Designing a nanobody against the ribonuclease P protein of Leptospira

The target, the protein component of ribonuclease P from an unclassified Leptospira (possibly just one domain of it): MALKNPSTLRNKERIRGLFSGSNKISKYPITLLFRANGGLDTEILYCSDKTSQNAVQRNRTKRILRALVRENKDKIPDQMDIAIISKREIEDLDFTQRVELLASLLSKISQ

The starting nanobody: QVQLQESGGGLVQPGGSLRLSCAASGTESFSIMTGWYRQAPGKERELVASIILGVFTEYAESVEGRFTISRDNVKNTLYLQMNSLKPEDTAMYYCRDDIYGSWGQGTQVTVSS

Co-folded model of the target and the binder:
Amino acid sequence: MALKNPSTLRNKERIRGLFSGSNKISKYPITLLFRANGGLDTEILYCSDKTSQNAVQRNRTKRILRALVRENKDKIPDQMDIAIISKREIEDLDFTQRVELLASLLSKISQ
Amino acid sequence: QVQLQESGGGLVQPGGSLRLSCAASGTESFSIMTGWYRQAPGKERELVASIILGVFTEYAESVEGRFTISRDNVKNTLYLQMNSLKPEDTAMYYCRDDIYGSWGQGTQVTVSS
Repeated sequence: MALKNPSTLRNKERIRGLFSGSNKISKYPITLLFRANGGLDTEILYCSDKTSQNAVQRNRTKRILRALVRENKDKIPDQMDIAIISKREIEDLDFTQRVELLASLLSKISQ
Repeated sequence: QVQLQESGGGLVQPGGSLRLSCAASGTESFSIMTGWYRQAPGKERELVASIILGVFTEYAESVEGRFTISRDNVKNTLYLQMNSLKPEDTAMYYCRDDIYGSWGQGTQVTVSS
């Protein structure tokens, strides 16, 4: 089966549940929240860690995170709701460092 | 680290209202997950209300319909509007940044007839 890009998590109740009662792992500057979703395809919410006024910065952070998921498709667990939350300091790492960072965090979900 | 300071507590009669504020300062602003907690004497600290991603709200059952959490991202301030206050709402109220685990020092709310 070919790996596909996970869809964006948009369901409000699933987002609420993910933040209120999920597992949490971190490796600076990324935090993952994750929760089994009852057999659905994996969906991912992309967040900057701040609700700042600067929408340009928030969108840049989200674009970076989406690219990192594309590079790590083979490491995305099945049947999971995931929030990827990042500080803007992800910008201080180069692309290879960013990819390896997310890969490291994702490997911990499967344990 | 974000430094948090609550204000707006005080003494109020049952049925009254108060608005609590929590200002964030220091090197960082509030994260995407923040909330209000309270602790009455002799009891454990409990979640009162949370706001997630600036838009999703959750409330303790005991306060739903009476309290409203909100944020002003321009002012970097978290609010708790408390209406229809009851004696059982008497507690020290704390704001928290739940991503970073940062707490404020607390503001006392006393509801007394």

The site spans helical target residues, including Arg16 and Phe19, strand residues, including Lys24, Cys47 and Ile85, and loops carrying Asp49 to Ser52 and Lys87. Numbering runs sequentially along each chain, not by an antibody scheme. All structures and binding effects here are computed, and none is measured. Each design alters the best nanobody so far, called the reference.

1. Q: What do Ser29 to Gly and Phe30 to Ile in CDR1, with Tyr100 to Asp in CDR3, achieve?

A: This design is expected to be a much stronger binder and becomes the reference. Asp100 replaces tyrosine's packing on the target's Lys50 and Lys87 with salt bridges, despite the target's acidic Asp49 nearby. Gly29 gives up a backbone hydrogen bond to Lys50, but CDR1 gains bonds to the target's Thr51 through Ile30 and to its Ser52 through Thr27 and Glu28. No single change can claim the gain.

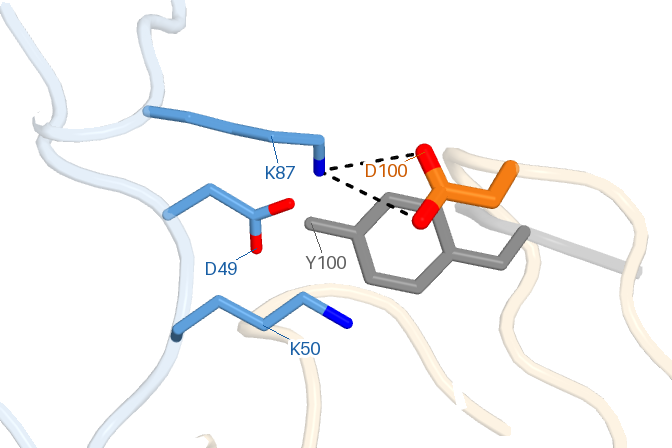
Tyr100 to Asp beside Asp49, Lys50 and Lys87, with the old side chain gray, the new one orange and target residues blue. Only one of the repeated predictions is pictured each time, with dashes for its possible hydrogen bonds; the description keeps to bonds found in a majority of the models.

2. Q: What happens with Ile32 to Tyr in CDR1?

A: A much weaker binder is expected. Ile32 nestles against the target's Cys47, Asp49 and Ile85, whereas the tyrosine design cannot be placed reliably. The ring may be too bulky there.

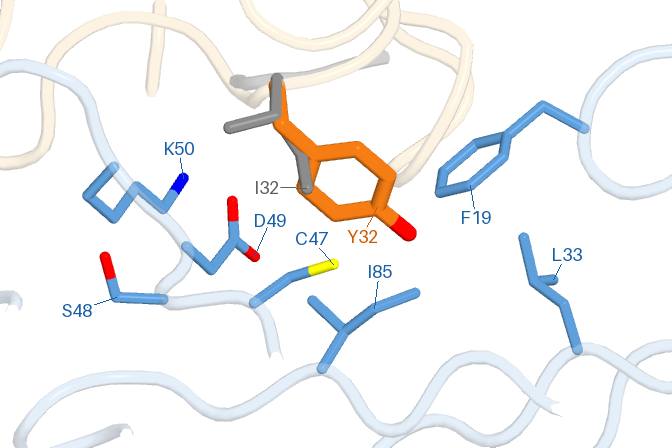
Ile32 to Tyr among target residues including Phe19, Cys47, Asp49 and Ile85.

3. Q: How does Asp97 to Trp in CDR3 fare?

A: It is expected to bind much more weakly. Asp97 forms a salt bridge with the target's Lys50, which tryptophan only grazes, and CDR1 loses backbone bonds to the target's Thr51 and Ser52. The charge pair may help hold both loops in place.

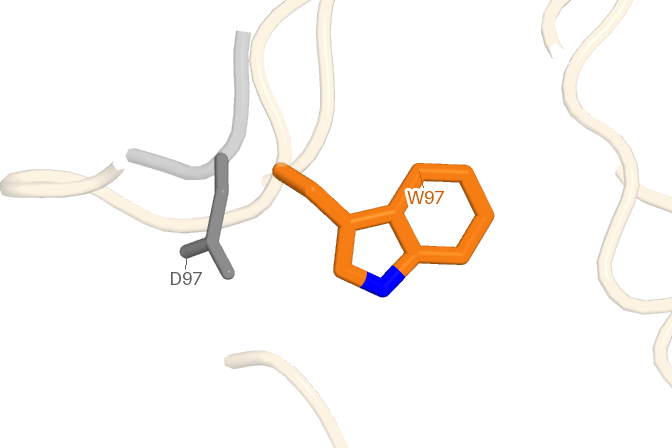
Asp97 to Trp, with the old binder laid onto the new pose and no target residue near enough to draw.

4. Q: What about Gly29 to Ser in CDR1, plus Phe56 to Ile and Glu58 to Ala in CDR2?

A: Expected binding is about the same, so the reference stays. Like phenylalanine, Ile56 lies against the target's Lys12, Ile15 and Arg16. Ala58 forfeits a salt bridge to the target's Arg16 and a hydrogen bond to its Ser20. Ser29 bonds to the target's Thr51 backbone as other CDR1 bonds disappear, so gains and losses may cancel.

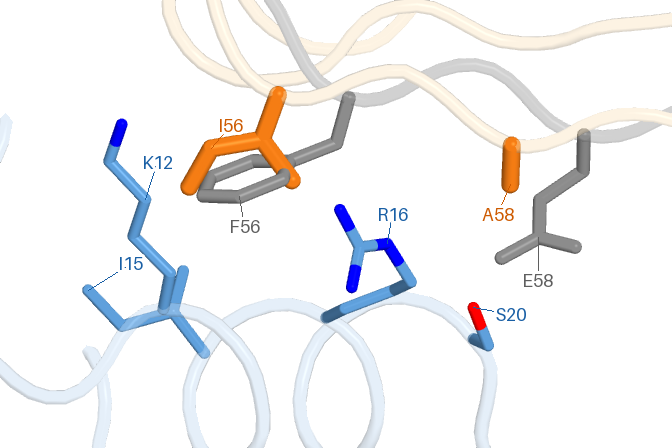
Phe56 to Ile and Glu58 to Ala beside the target's Lys12, Ile15, Arg16 and Ser20.

5. Q: What does Ile30 to Phe do alone?

A: The result is expected to be a weaker binder. Ile30 hydrogen-bonds through its backbone to the target's Thr51, which Phe30 merely brushes, and neighboring bonds rearrange. Isoleucine probably favors a loop shape that suits this site, which suggests it contributes to the gain in design 1.

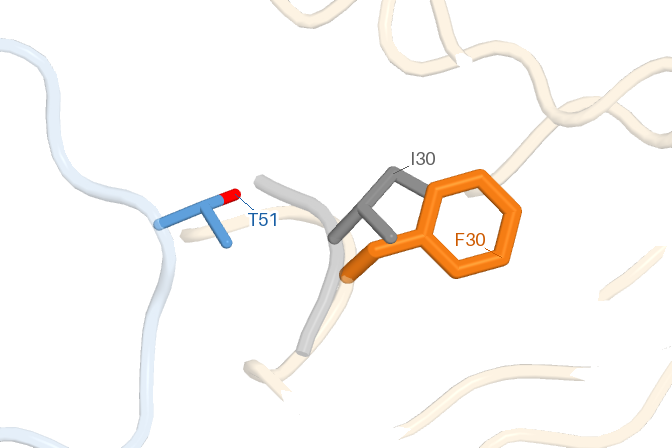
Ile30 to Phe beside the target's Thr51.

6. Q: What follows from Gly101 to Asp in CDR3?

A: We get what is expected to be a stronger binder, and a new reference. Glycine makes no lasting contact, while aspartate reaches the target's Lys24 in a salt bridge, the likely source of the gain.

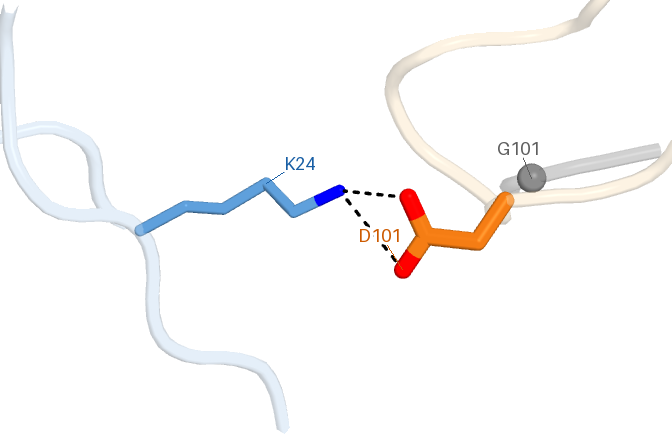
Gly101 to Asp beside the target's Lys24.

7. Q: How do Ile30 to Gln in CDR1, with Phe56 to Asp and Thr57 to Gln in CDR2, work out?

A: Together they are expected to make a much weaker binder. The pose shifts, and Gln30 bonds to the target's Lys50 instead of its Thr51. Asp56 loses the ring's packing on the target's helix, and Gln57 drops a backbone bond to Arg16 there. Any of these could be responsible.

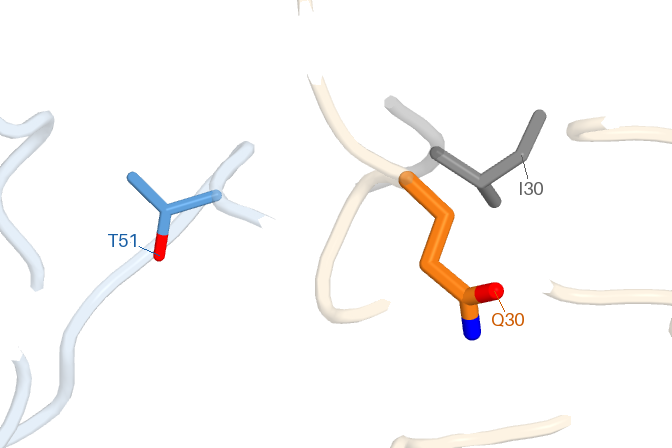
Ile30 to Gln beside the target's Thr51.

8. Q: Where does Asp101 to Tyr lead?

A: To a design expected to be a weaker binder. Tyrosine rests on the target's Lys24 but cannot keep the salt bridge, so charge seems to count for more here than contact alone.

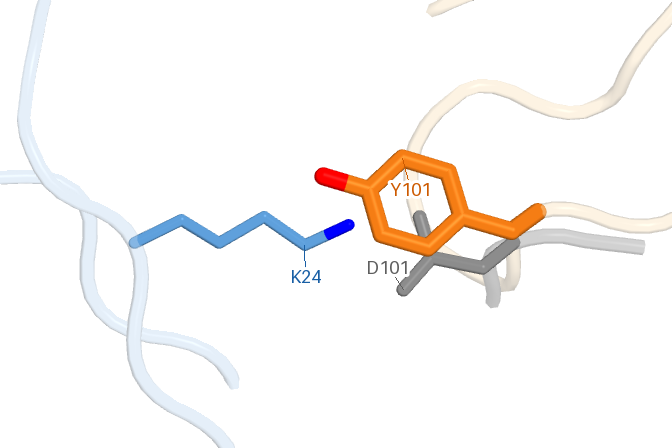
Asp101 to Tyr beside the target's Lys24.

9. Q: What is the effect of Ile99 to Glu in CDR3?

A: Binding is expected to be much weaker. Ile99 sits on the target's Thr31 and bonds through its backbone to Lys24. With glutamate, no dependable pose emerges. Despite nearby lysines, this spot may suit a nonpolar side chain, and the target's Asp49 could repel an acid.

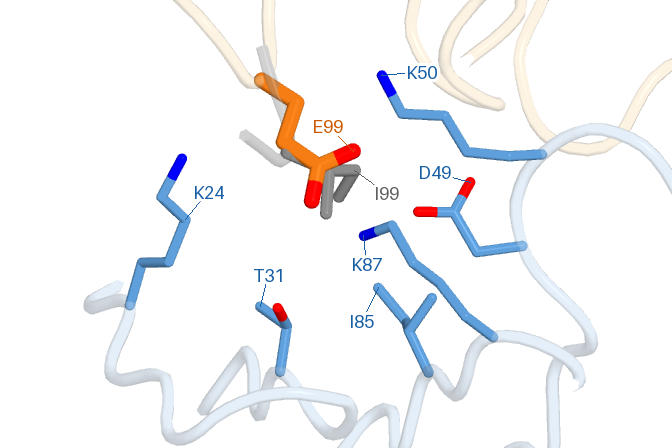
Ile99 to Glu among target residues including Lys24, Thr31, Asp49 and Ile85.

10. Q: What if Ile30 to Phe, Glu58 to Ala and Ile99 to Phe come together?

A: The combination is expected to be a much weaker binder. Phe99 lies against the target's Thr31, Asp49 and Ile85 but lacks the backbone bond to Lys24. Phe30 again lets go of the target's Thr51, and Ala58 of its Arg16 and Ser20. Phe30 is already unfavorable alone, so Phe99 cannot be singled out.

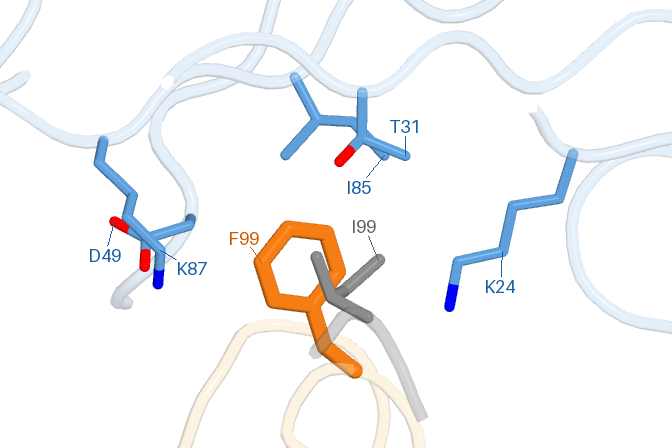
Ile99 to Phe among the target's Lys24, Thr31, Asp49, Ile85 and Lys87.

11. Q: What comes of Thr27 to Val and Glu28 to Ser in CDR1, with Ile52 to Ala in CDR2?

A: This one is expected to be a stronger binder and takes over as the reference. Val27 and Ser28 keep the backbone bonds to the target's Ser52, and Ala52 still touches its Phe19. Ser28 removes a negative charge near the target's Glu89, a plausible benefit, though the change is never tested alone.

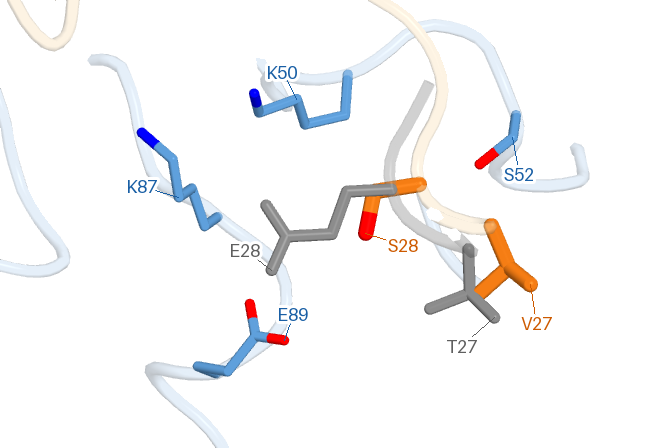
Glu28 to Ser and Thr27 to Val near the target's Lys50, Ser52, Lys87 and Glu89.

12. Q: And Ser28 to Asp in CDR1, with Leu53 to Gly and Phe56 to Ile in CDR2?

A: Expect a much weaker binder. Asp28 puts an acid back beside the target's Glu89, and Gly53 surrenders most of leucine's contact with its Phe19. Ile56 still lies on the target's helix and appears tolerated in design 4, making the other changes likelier culprits.

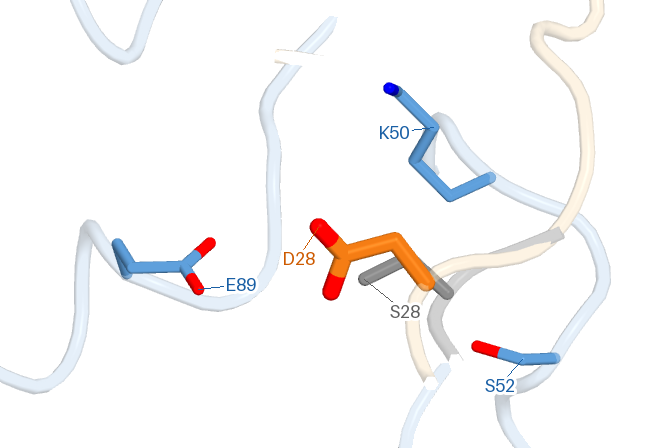
Ser28 to Asp near the target's Lys50, Ser52 and Glu89.

13. Q: How does the nanobody take Ser31 to Asn in CDR1, Val55 to Ser in CDR2 and Ile99 to Val in CDR3?

A: It is expected to become a much weaker binder, and no trustworthy pose is found. In the reference, Ser31 hydrogen-bonds to the target's Asp49, Ile99 fits against its Thr31, Asp49 and Ile85, and Val55 has no stable contact. Positions 31 and 99 are the natural suspects, but the cause is unresolved.

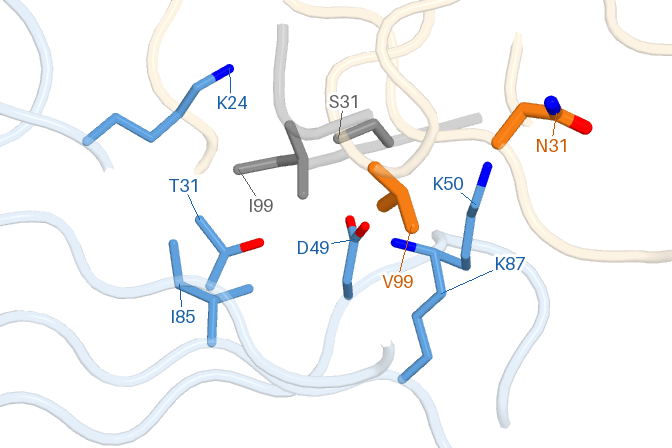
Ile99 to Val and Ser31 to Asn, laid onto the earlier pose, near target residues including Thr31, Asp49 and Ile85.

14. Q: What does Gly29 to Arg bring to CDR1?

A: Expected binding hardly moves, and the reference stands. Where glycine only skims the target, Arg29 bonds to the backbone of its Lys50 and leans on its Gln53. Val27 and Ser28 lose bonds to the target's Ser52, perhaps an even trade.

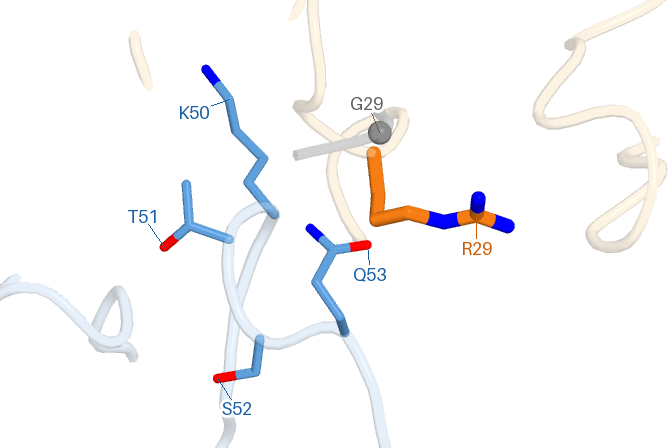
Gly29 to Arg beside the target's Lys50, Thr51, Ser52 and Gln53.

15. Q: What about Leu53 to Val in CDR2?

A: A weaker binder is expected. Leucine reaches the target's Phe19, while valine holds no lasting contact. As with Gly53, the side chain is probably too short.

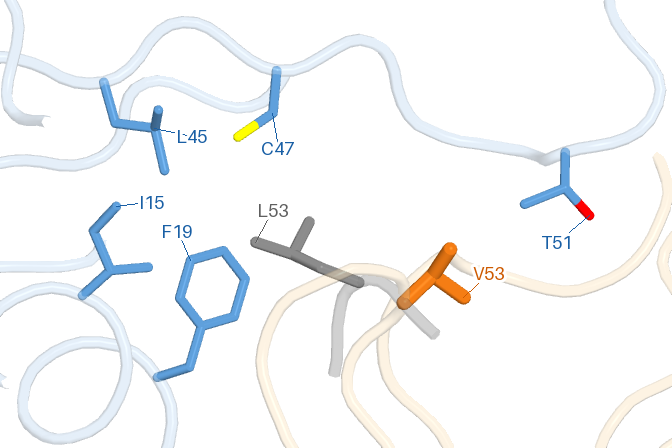
Leu53 to Val near target residues including Ile15, Phe19 and Cys47.

16. Q: How does Phe56 to Tyr compare?

A: It is expected to bind about equally well, leaving the reference unchanged. Both rings lie across the target's Lys12, Ile15 and Arg16, and the added hydroxyl gains no evident partner.

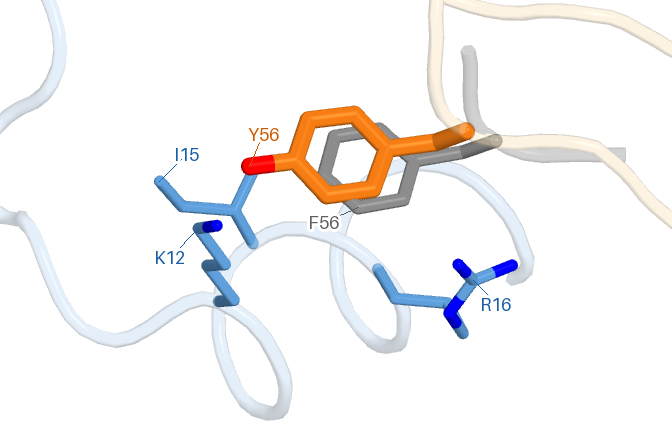
Phe56 to Tyr beside the target's Lys12, Ile15 and Arg16.

The best overall is design 11, which also carries the changes from designs 1 and 6. It has a confidently modelled interface and is expected to be a much stronger binder than the starting nanobody.

Its sequence: QVQLQESGGGLVQPGGSLRLSCAASGVSGISIMTGWYRQAPGKERELVASIALGVFTEYAESVEGRFTISRDNVKNTLYLQMNSLKPEDTAMYYCRDDIDDSWGQGTQVTVSS

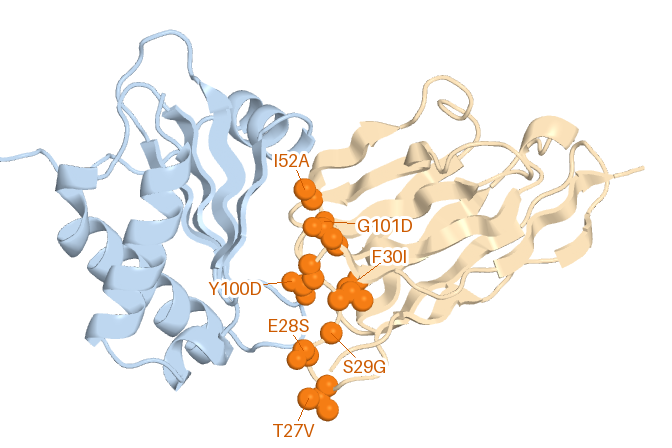
The final complex, with the target pale blue, the binder pale orange and side chains that differ from the start shown as orange spheres.

What does this target want? The predictions favor aspartates in CDR3 that meet its lysines: Asp97 with Lys50, Asp101 with Lys24 and, with less direct evidence, Asp100 with Lys50 and Lys87. They also favor isoleucine at binder positions 32 and 99, both against the target's Ile85, and at 30, where CDR1 runs along the target's Thr51 and Ser52. In CDR2, they favor a nonpolar side chain at 53 long enough to reach the target's Phe19, and phenylalanine, tyrosine or possibly isoleucine at 56. Position 29 appears tolerant.

The predictions argue against phenylalanine at 30, tyrosine at 32, shortening Leu53, and trading Asp97 or Asp101 for aromatics. Negative charge needs careful placement: it is disfavored at 99, and probably at 28, beside the target's Glu89.